Editing a nanobody against a Nostoc monooxygenase

The target is antibiotic biosynthesis monooxygenase from Nostoc.

Target sequence: MSSKPITVLVSVRTKPGMEEAYKKELMNVLKHVFAEPNLLNFKVNQNPHDPTRFMFYETWADKNDFETAQLNRPYRKPYLKRTKNLLAEPSQWTIWETILSLKTN

Starting nanobody, numbered sequentially rather than by an antibody scheme: EVQLVESGGGLVQTGGSLRLSCTASGSNFIFDYMGWYRQVPGTQYELVAGITDDGDTDYEDSVKGRFTISRDNAKNTLYLQMNSLKPEDTGMYYCAGFSFDAGILSWGQGTQVTVSS

Predicted starting complex, target first:
Amino acid sequence: MSSKPITVLVSVRTKPGMEEAYKKELMNVLKHVFAEPNLLNFKVNQNPHDPTRFMFYETWADKNDFETAQLNRPYRKPYLKRTKNLLAEPSQWTIWETILSLKTN
Amino acid sequence: EVQLVESGGGLVQTGGSLRLSCTASGSNFIFDYMGWYRQVPGTQYELVAGITDDGDTDYEDSVKGRFTISRDNAKNTLYLQMNSLKPEDTGMYYCAGFSFDAGILSWGQGTQVTVSS
Repeated sequence: MSSKPITVLVSVRTKPGMEEAYKKELMNVLKHVFAEPNLLNFKVNQNPHDPTRFMFYETWADKNDFETAQLNRPYRKPYLKRTKNLLAEPSQWTIWETILSLKTN
Repeated sequence: EVQLVESGGGLVQTGGSLRLSCTASGSNFIFDYMGWYRQVPGTQYELVAGITDDGDTDYEDSVKGRFTISRDNAKNTLYLQMNSLKPEDTGMYYCAGFSFDAGILSWGQGTQVTVSS
């Protein structure tokens, strides 16, 4: 029995004018993230009224794997380094456990 | 709905060559990034090669010099030329692409590559 699935919400704000540069660095890390076997869903959202603001809605199958392996993947290091100067503030994230969900058409 | 369909897999001897193709259907947009991923059963997927819409490529170290990725944006088709194949290259090969403007990530159903010794 694996540990519980989780939802991760990530909040990102770029410096004004850095949105396209950030998307490029995001592409560079997401190509690896999308291959992760425990990734269940990944949505990148951008605020329609403030394009500097992004929100990621992620679901992962196994909380322990996320906390021990995923956050420590070597491929995340270049992304973190290269985006440091593109962001207006450090990214924020929170981890949640789903207690009810519904599939829709 | 966008679908990616891979073809070109098969059985080949060590040292042989294969050319994989992946055609996108259901839309005329151009993916910002397309890549080939592979999986040996019981292992994680790995990115084998990727290419941006403007032609920048990257390759996994073990395939550099042997594999060549390319794309034809007019045909919405991604290619992987695989030369000097080794048994370690055996696996299921998947085409994937994403587009920020279209809000789409798509993943193909895979094509099997088997390299015999």

Every structure and effect described here comes from computational prediction of the interface, and none has been measured.

The first design combines the binder edits Y33R in CDR1 and F98L in CDR3. Y33 packs against the target's M27 and K31, and F98 against its M27 and F34. The pair is predicted to destabilize the complex severely, and the starting nanobody is kept. No reliable binding pose emerges. Arginine brings positive charge near the target's K31 and leucine offers less surface than a ring, so either edit could be responsible.

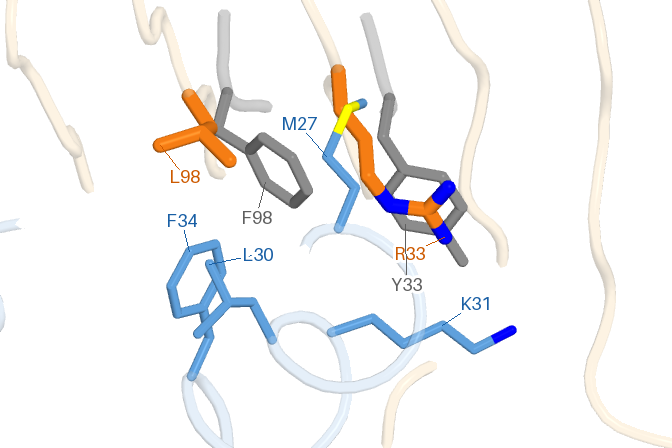
Y33R and F98L near the target's M27, L30, K31 and F34, with old side chains in gray, new ones in orange and target residues in blue. These views use one predicted model apiece and draw its polar contacts as dashes; the text goes by what most predictions agree on, which may be fewer bonds.

F98R alone replaces the binder ring that lies against the target's M27 and F34. A large destabilization is predicted, and the edit is dropped. The model cannot place the nanobody with confidence, probably because a charged side chain is a poor partner for these two nonpolar residues.

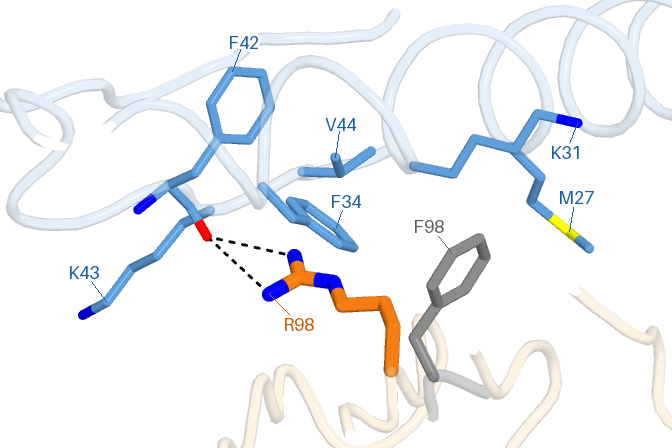
F98R with the target's M27, K31, F34 and neighboring residues.

F100Q changes another CDR3 ring, which rests on the target's K23, L26 and M27. This edit is predicted to destabilize the complex greatly and is set aside. Again the pose is uncertain. A flexible, polar glutamine presumably cannot cover leucine, methionine and the hydrocarbon stem of lysine as a flat ring does.

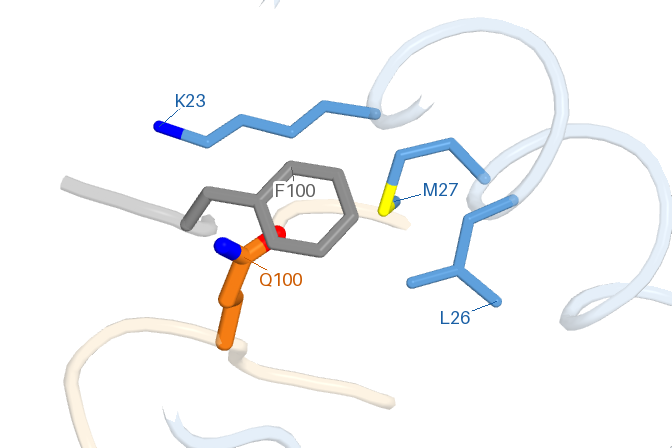
F100Q beside the target's K23, L26 and M27.

The next design pairs F98Y with F100N, altering both rings that flank the target's M27. It is predicted to destabilize the complex, so the starting sequence stands. With no dependable pose, the added hydroxyl at binder position 98 cannot be judged apart from the lost ring at 100, though both make a nonpolar contact more polar.

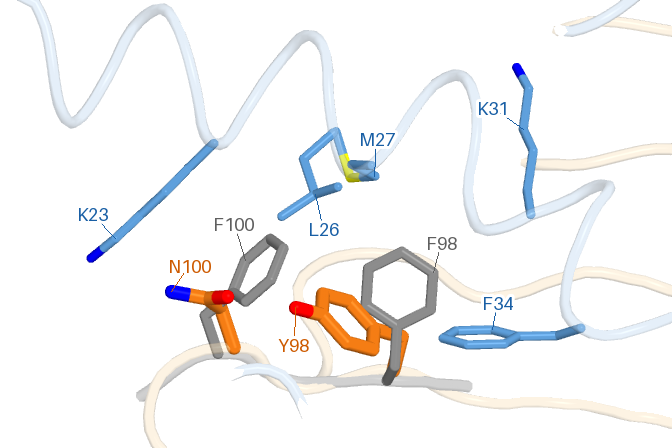
F98Y and F100N, laid onto the earlier pose, near the target's K23, L26, M27, K31 and F34.

F100L and L105W exchange the ring on the target's K23, L26 and M27 for leucine, and enlarge a CDR3 leucine that touches the target's F34. The prediction is a strongly destabilized complex, and neither edit is retained. No convincing pose is found. Both new residues are hydrophobic, which suggests that shape matters as well as nonpolar character.

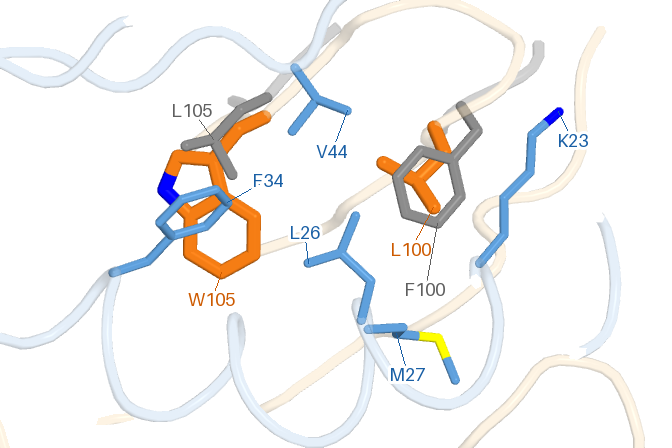
F100L and L105W with the target's K23, L26, M27, F34 and V44.

D58W and L105E come next. The binder's D58, in CDR2, forms a salt bridge with the target's K31, while L105 leans on the target's F34. Together the edits are predicted to destabilize the complex sharply, and they are discarded. The pose is unresolved. Removing a charge pair and putting a carboxylate beside a phenyl ring are both plausible costs.

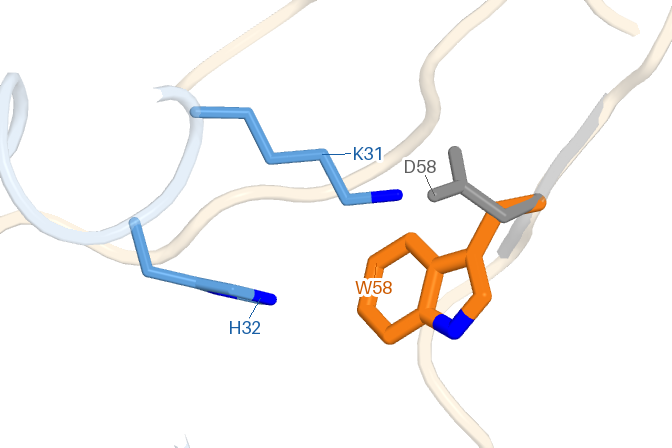
D58W, laid onto the earlier pose, beside the target's K31 and H32.

Y33F removes just the hydroxyl from the binder ring that meets the target's M27 and K31. This edit is predicted to stabilize the complex and gives the best design so far. F33 touches the same two residues, so the contacts do not explain the gain. One possibility is that the hydroxyl was being shielded from water without gaining a hydrogen bond in return.

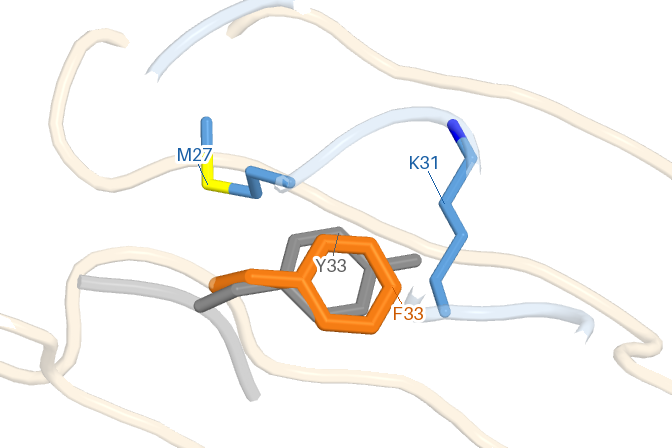
Y33F against the target's M27 and K31.

On that background, G103P and L105H alter CDR3, where G103 has no lasting target contact and L105 touches the target's F34. The complex is predicted to be stabilized, and both edits are carried forward. H105 keeps the F34 contact, while P103 makes none. Elsewhere the binder's A96, F98 and W107 gain contacts with the target's F34, L30 and A35, respectively. Proline may stiffen the loop, or histidine may fit F34 better, but the two effects cannot be separated.

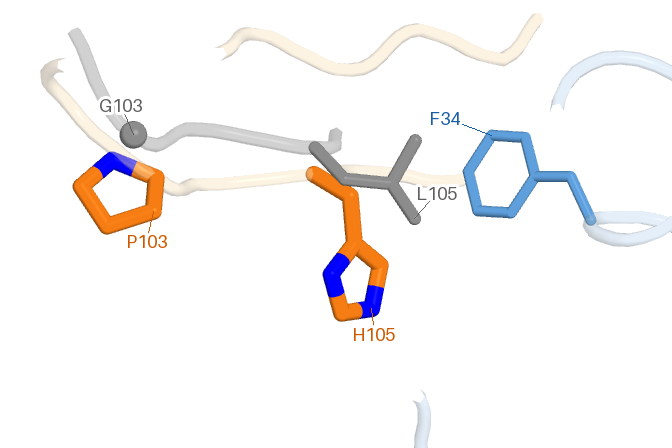
L105H and G103P with the target's F34.

F33Q and F100Y change the binder ring on the target's M27 and K31 and the one on its K23, L26 and M27. Relative to the best design so far, they are predicted to destabilize the complex heavily, and both are dropped. No pose is trustworthy. Losing the ring at position 33 is the more drastic chemical change, although this design does not isolate it.

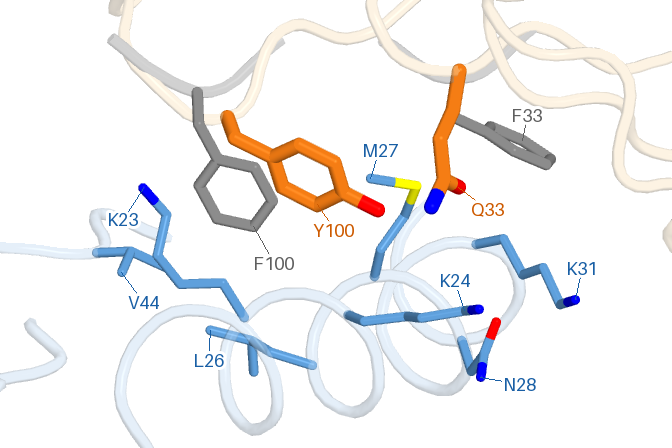
F33Q and F100Y, laid onto the earlier pose, among target residues including K23, L26, M27 and K31.

I104V shortens a CDR3 side chain that makes no persistent contact with the target. Predicted stability is essentially unchanged, and isoleucine stays. Valine makes no steady contact either, so the missing carbon probably matters little to the interface.

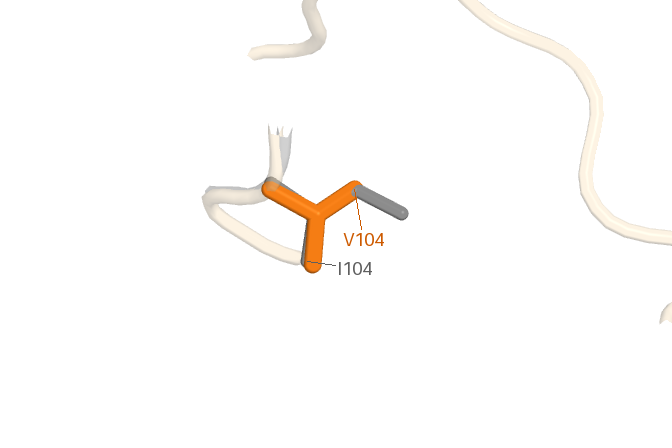
I104V, with no target residue close enough to be drawn.

F33Y returns the hydroxyl to the binder ring lying on the target's M27 and K31. It is predicted to destabilize the complex markedly, so F33 remains. Tyrosine keeps both contacts, and the binder's F100 even gains the target's L30 and V44. Extra contacts evidently do not guarantee a better prediction, and the result fits the idea that a hydroxyl is costly at position 33.

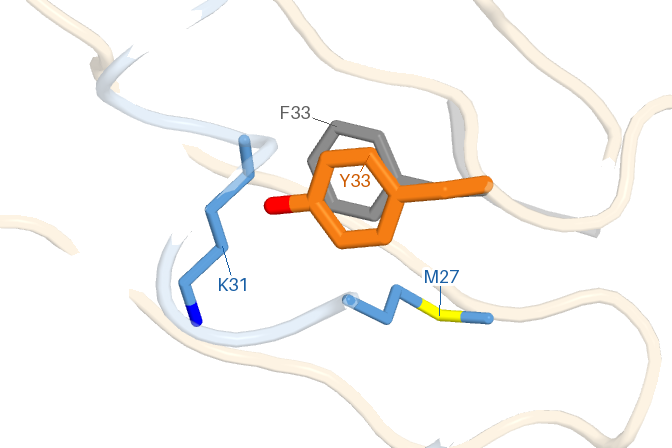
F33Y beside the target's M27 and K31.

The same F33Y edit, at the contact with the target's M27 and K31, is now joined by P103A, at a CDR3 position with no steady partner. This combination is predicted to destabilize the complex and is not kept. Y33 holds its contacts, A103 makes none, and the binder's F100 gains the target's L30. The binder loses a hydrogen bond from Q44 to the target's R73, along with packing of F98 on K31 and W107 on A35. The setback is smaller than with F33Y alone, so it gives no evidence that proline is essential.

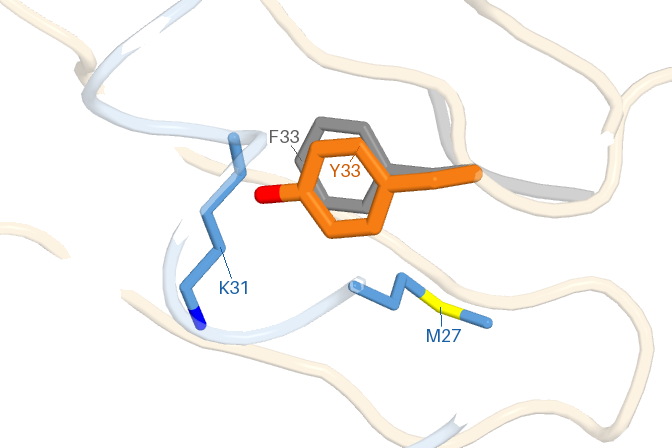
F33Y, in the design that also carries P103A, with the target's M27 and K31.

D58Q replaces the binder aspartate that packs against the target's K31 and pairs with its charge. A large loss of complex stability is predicted, and D58 is retained. Glutamine still forms a hydrogen bond to K31, but the salt bridge and packing are gone. The lysine appears to favor a negative partner over a merely polar one.

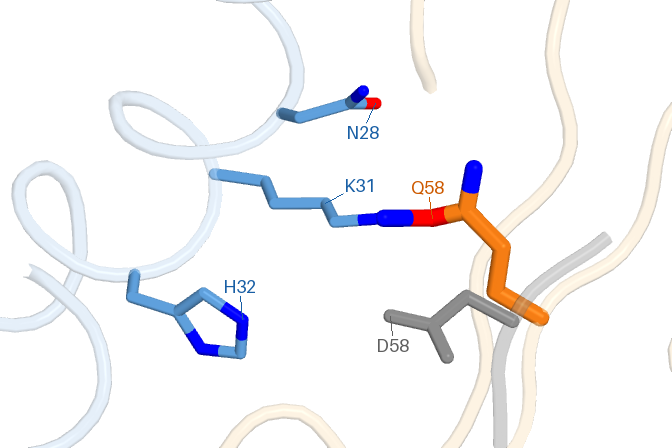
D58Q near the target's N28, K31 and H32.

D53S changes a CDR2 residue with no regular target contact, and H105Y changes the binder ring touching the target's F34. The two are predicted to stabilize the complex, making this the best design so far. Y105 stays on F34 and S53 makes no steady contact, while a salt bridge between the binder's D56 and the target's K24 disappears. Tyrosine may offer F34 a broader aromatic face, though an indirect contribution from S53 is also possible.

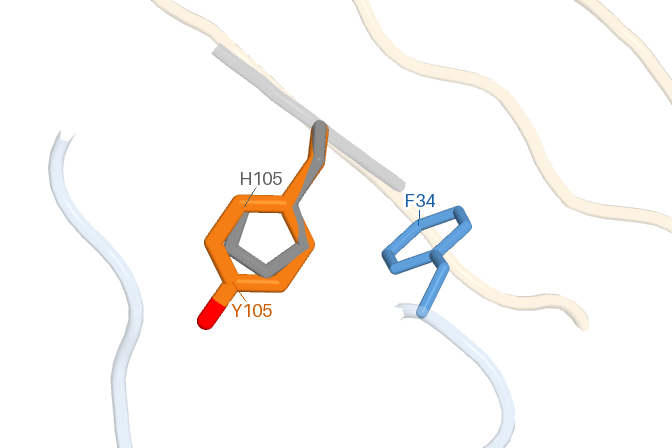
H105Y beside the target's F34.

G97F puts a ring at a CDR3 position where glycine only grazes the target's F34. The edit is predicted to destabilize the complex badly and is abandoned. F97 finds no stable partner, while the binder's F98 loses the target's L30 and K31, and its W107 loses A35. The added bulk probably displaces neighbors that were already well seated.

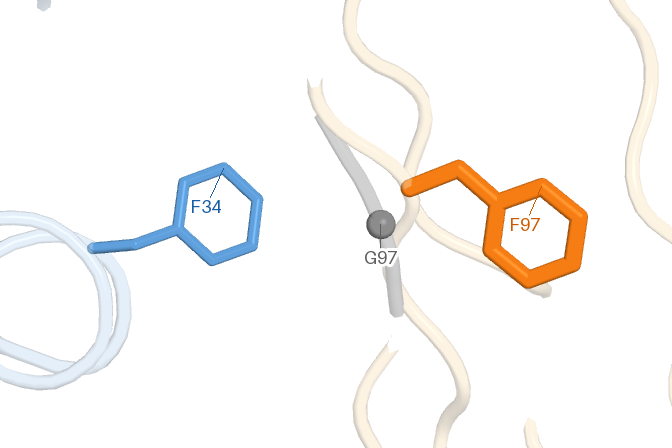
G97F with the target's F34.

D32N and G97R alter two binder residues at the fringe of the contact, D32 in CDR1 brushing the target's M27 and G97 its F34. The predicted result is a much less stable complex, and neither edit survives. N32 now packs on M27, but R97 has no steady contact. The binder's A96 and W107 lose the target's F34, and W107 also loses A35. The resemblance to G97F suggests crowding at position 97, although D32N is not tested separately.

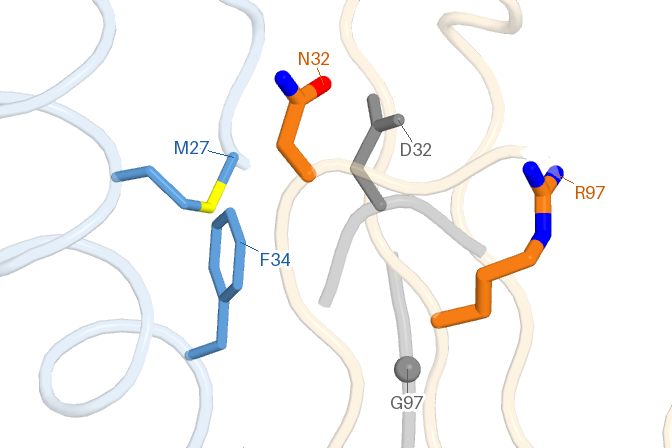
D32N and G97R near the target's M27 and F34.

F33Y is next combined with Y105W, changing the binder rings on the target's M27 and K31 and on its F34. This design is predicted to destabilize the complex substantially, leaving the best design so far in place. Both new rings keep those partners, but the binder's A96 loses the target's F34, and F98 loses L30 and K31. Because F33Y was costly by itself earlier, tryptophan cannot be singled out for blame.

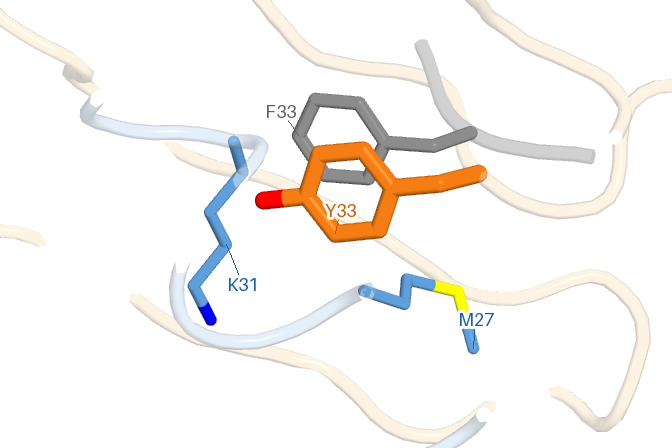
F33Y, in the design that also carries Y105W, against the target's M27 and K31.

F100Y adds a hydroxyl to the binder ring covering the target's K23, L26 and M27. It is predicted to leave the stability of the complex about the same, and F100 is kept. Y100 packs on K23 and M27 and forms a hydrogen bond to the K23 backbone, but loses L26, so gain and loss may cancel. This tolerance points to F33Q as the likelier problem in the earlier pairing, though the background differs.

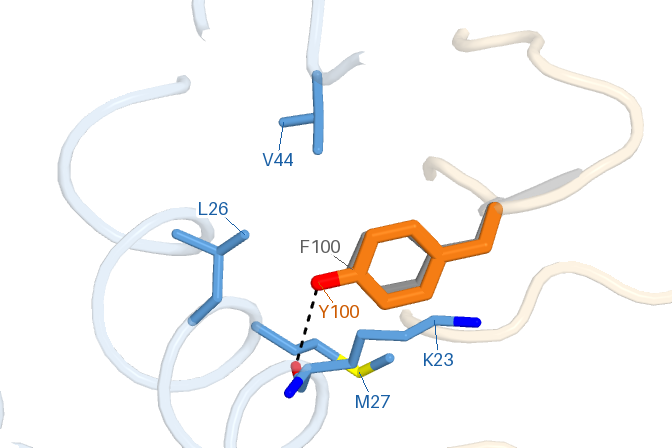
F100Y with the target's K23, L26, M27 and V44.

The best design overall carries Y33F, D53S, G103P and L105Y, the last reached by way of histidine. It is predicted to form a far more stable complex than the starting nanobody, with a confidently modelled interface.

Final sequence: EVQLVESGGGLVQTGGSLRLSCTASGSNFIFDFMGWYRQVPGTQYELVAGITSDGDTDYEDSVKGRFTISRDNAKNTLYLQMNSLKPEDTGMYYCAGFSFDAPIYSWGQGTQVTVSS

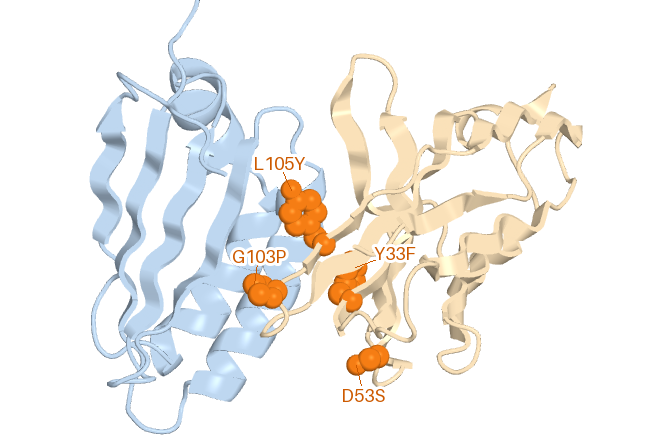
The whole final complex, with the target in pale blue, the binder in pale orange and side chains that differ from the start as orange spheres.

The predictions favor a binder that covers the target's helical surface from K23 to A35 with aromatic rings and supplies a negative charge for K31. Binder position 33 does best with phenylalanine against the target's M27 and K31. The binder's F98 spans M27, L30, K31 and F34, and no design replacing it fares well. Position 100 favors a ring over K23, L26 and M27, with phenylalanine and tyrosine about equal.

The target's F34 is surrounded by the binder's A96, F98, Y105, Y37 and W107, and the last two also cover A35. Its K31 pairs with the binder's D58, packs against L47 and accepts a backbone hydrogen bond from Y37. The binder's S53, P103 and Y105 belong to the favored sequence, but each arrived with another edit, so their individual value is uncertain.

The predictions argue against a hydroxyl at binder position 33, charged or flexible polar replacements for the rings at 98 and 100, loss of the negative charge at 58, and a bulky side chain in place of G97.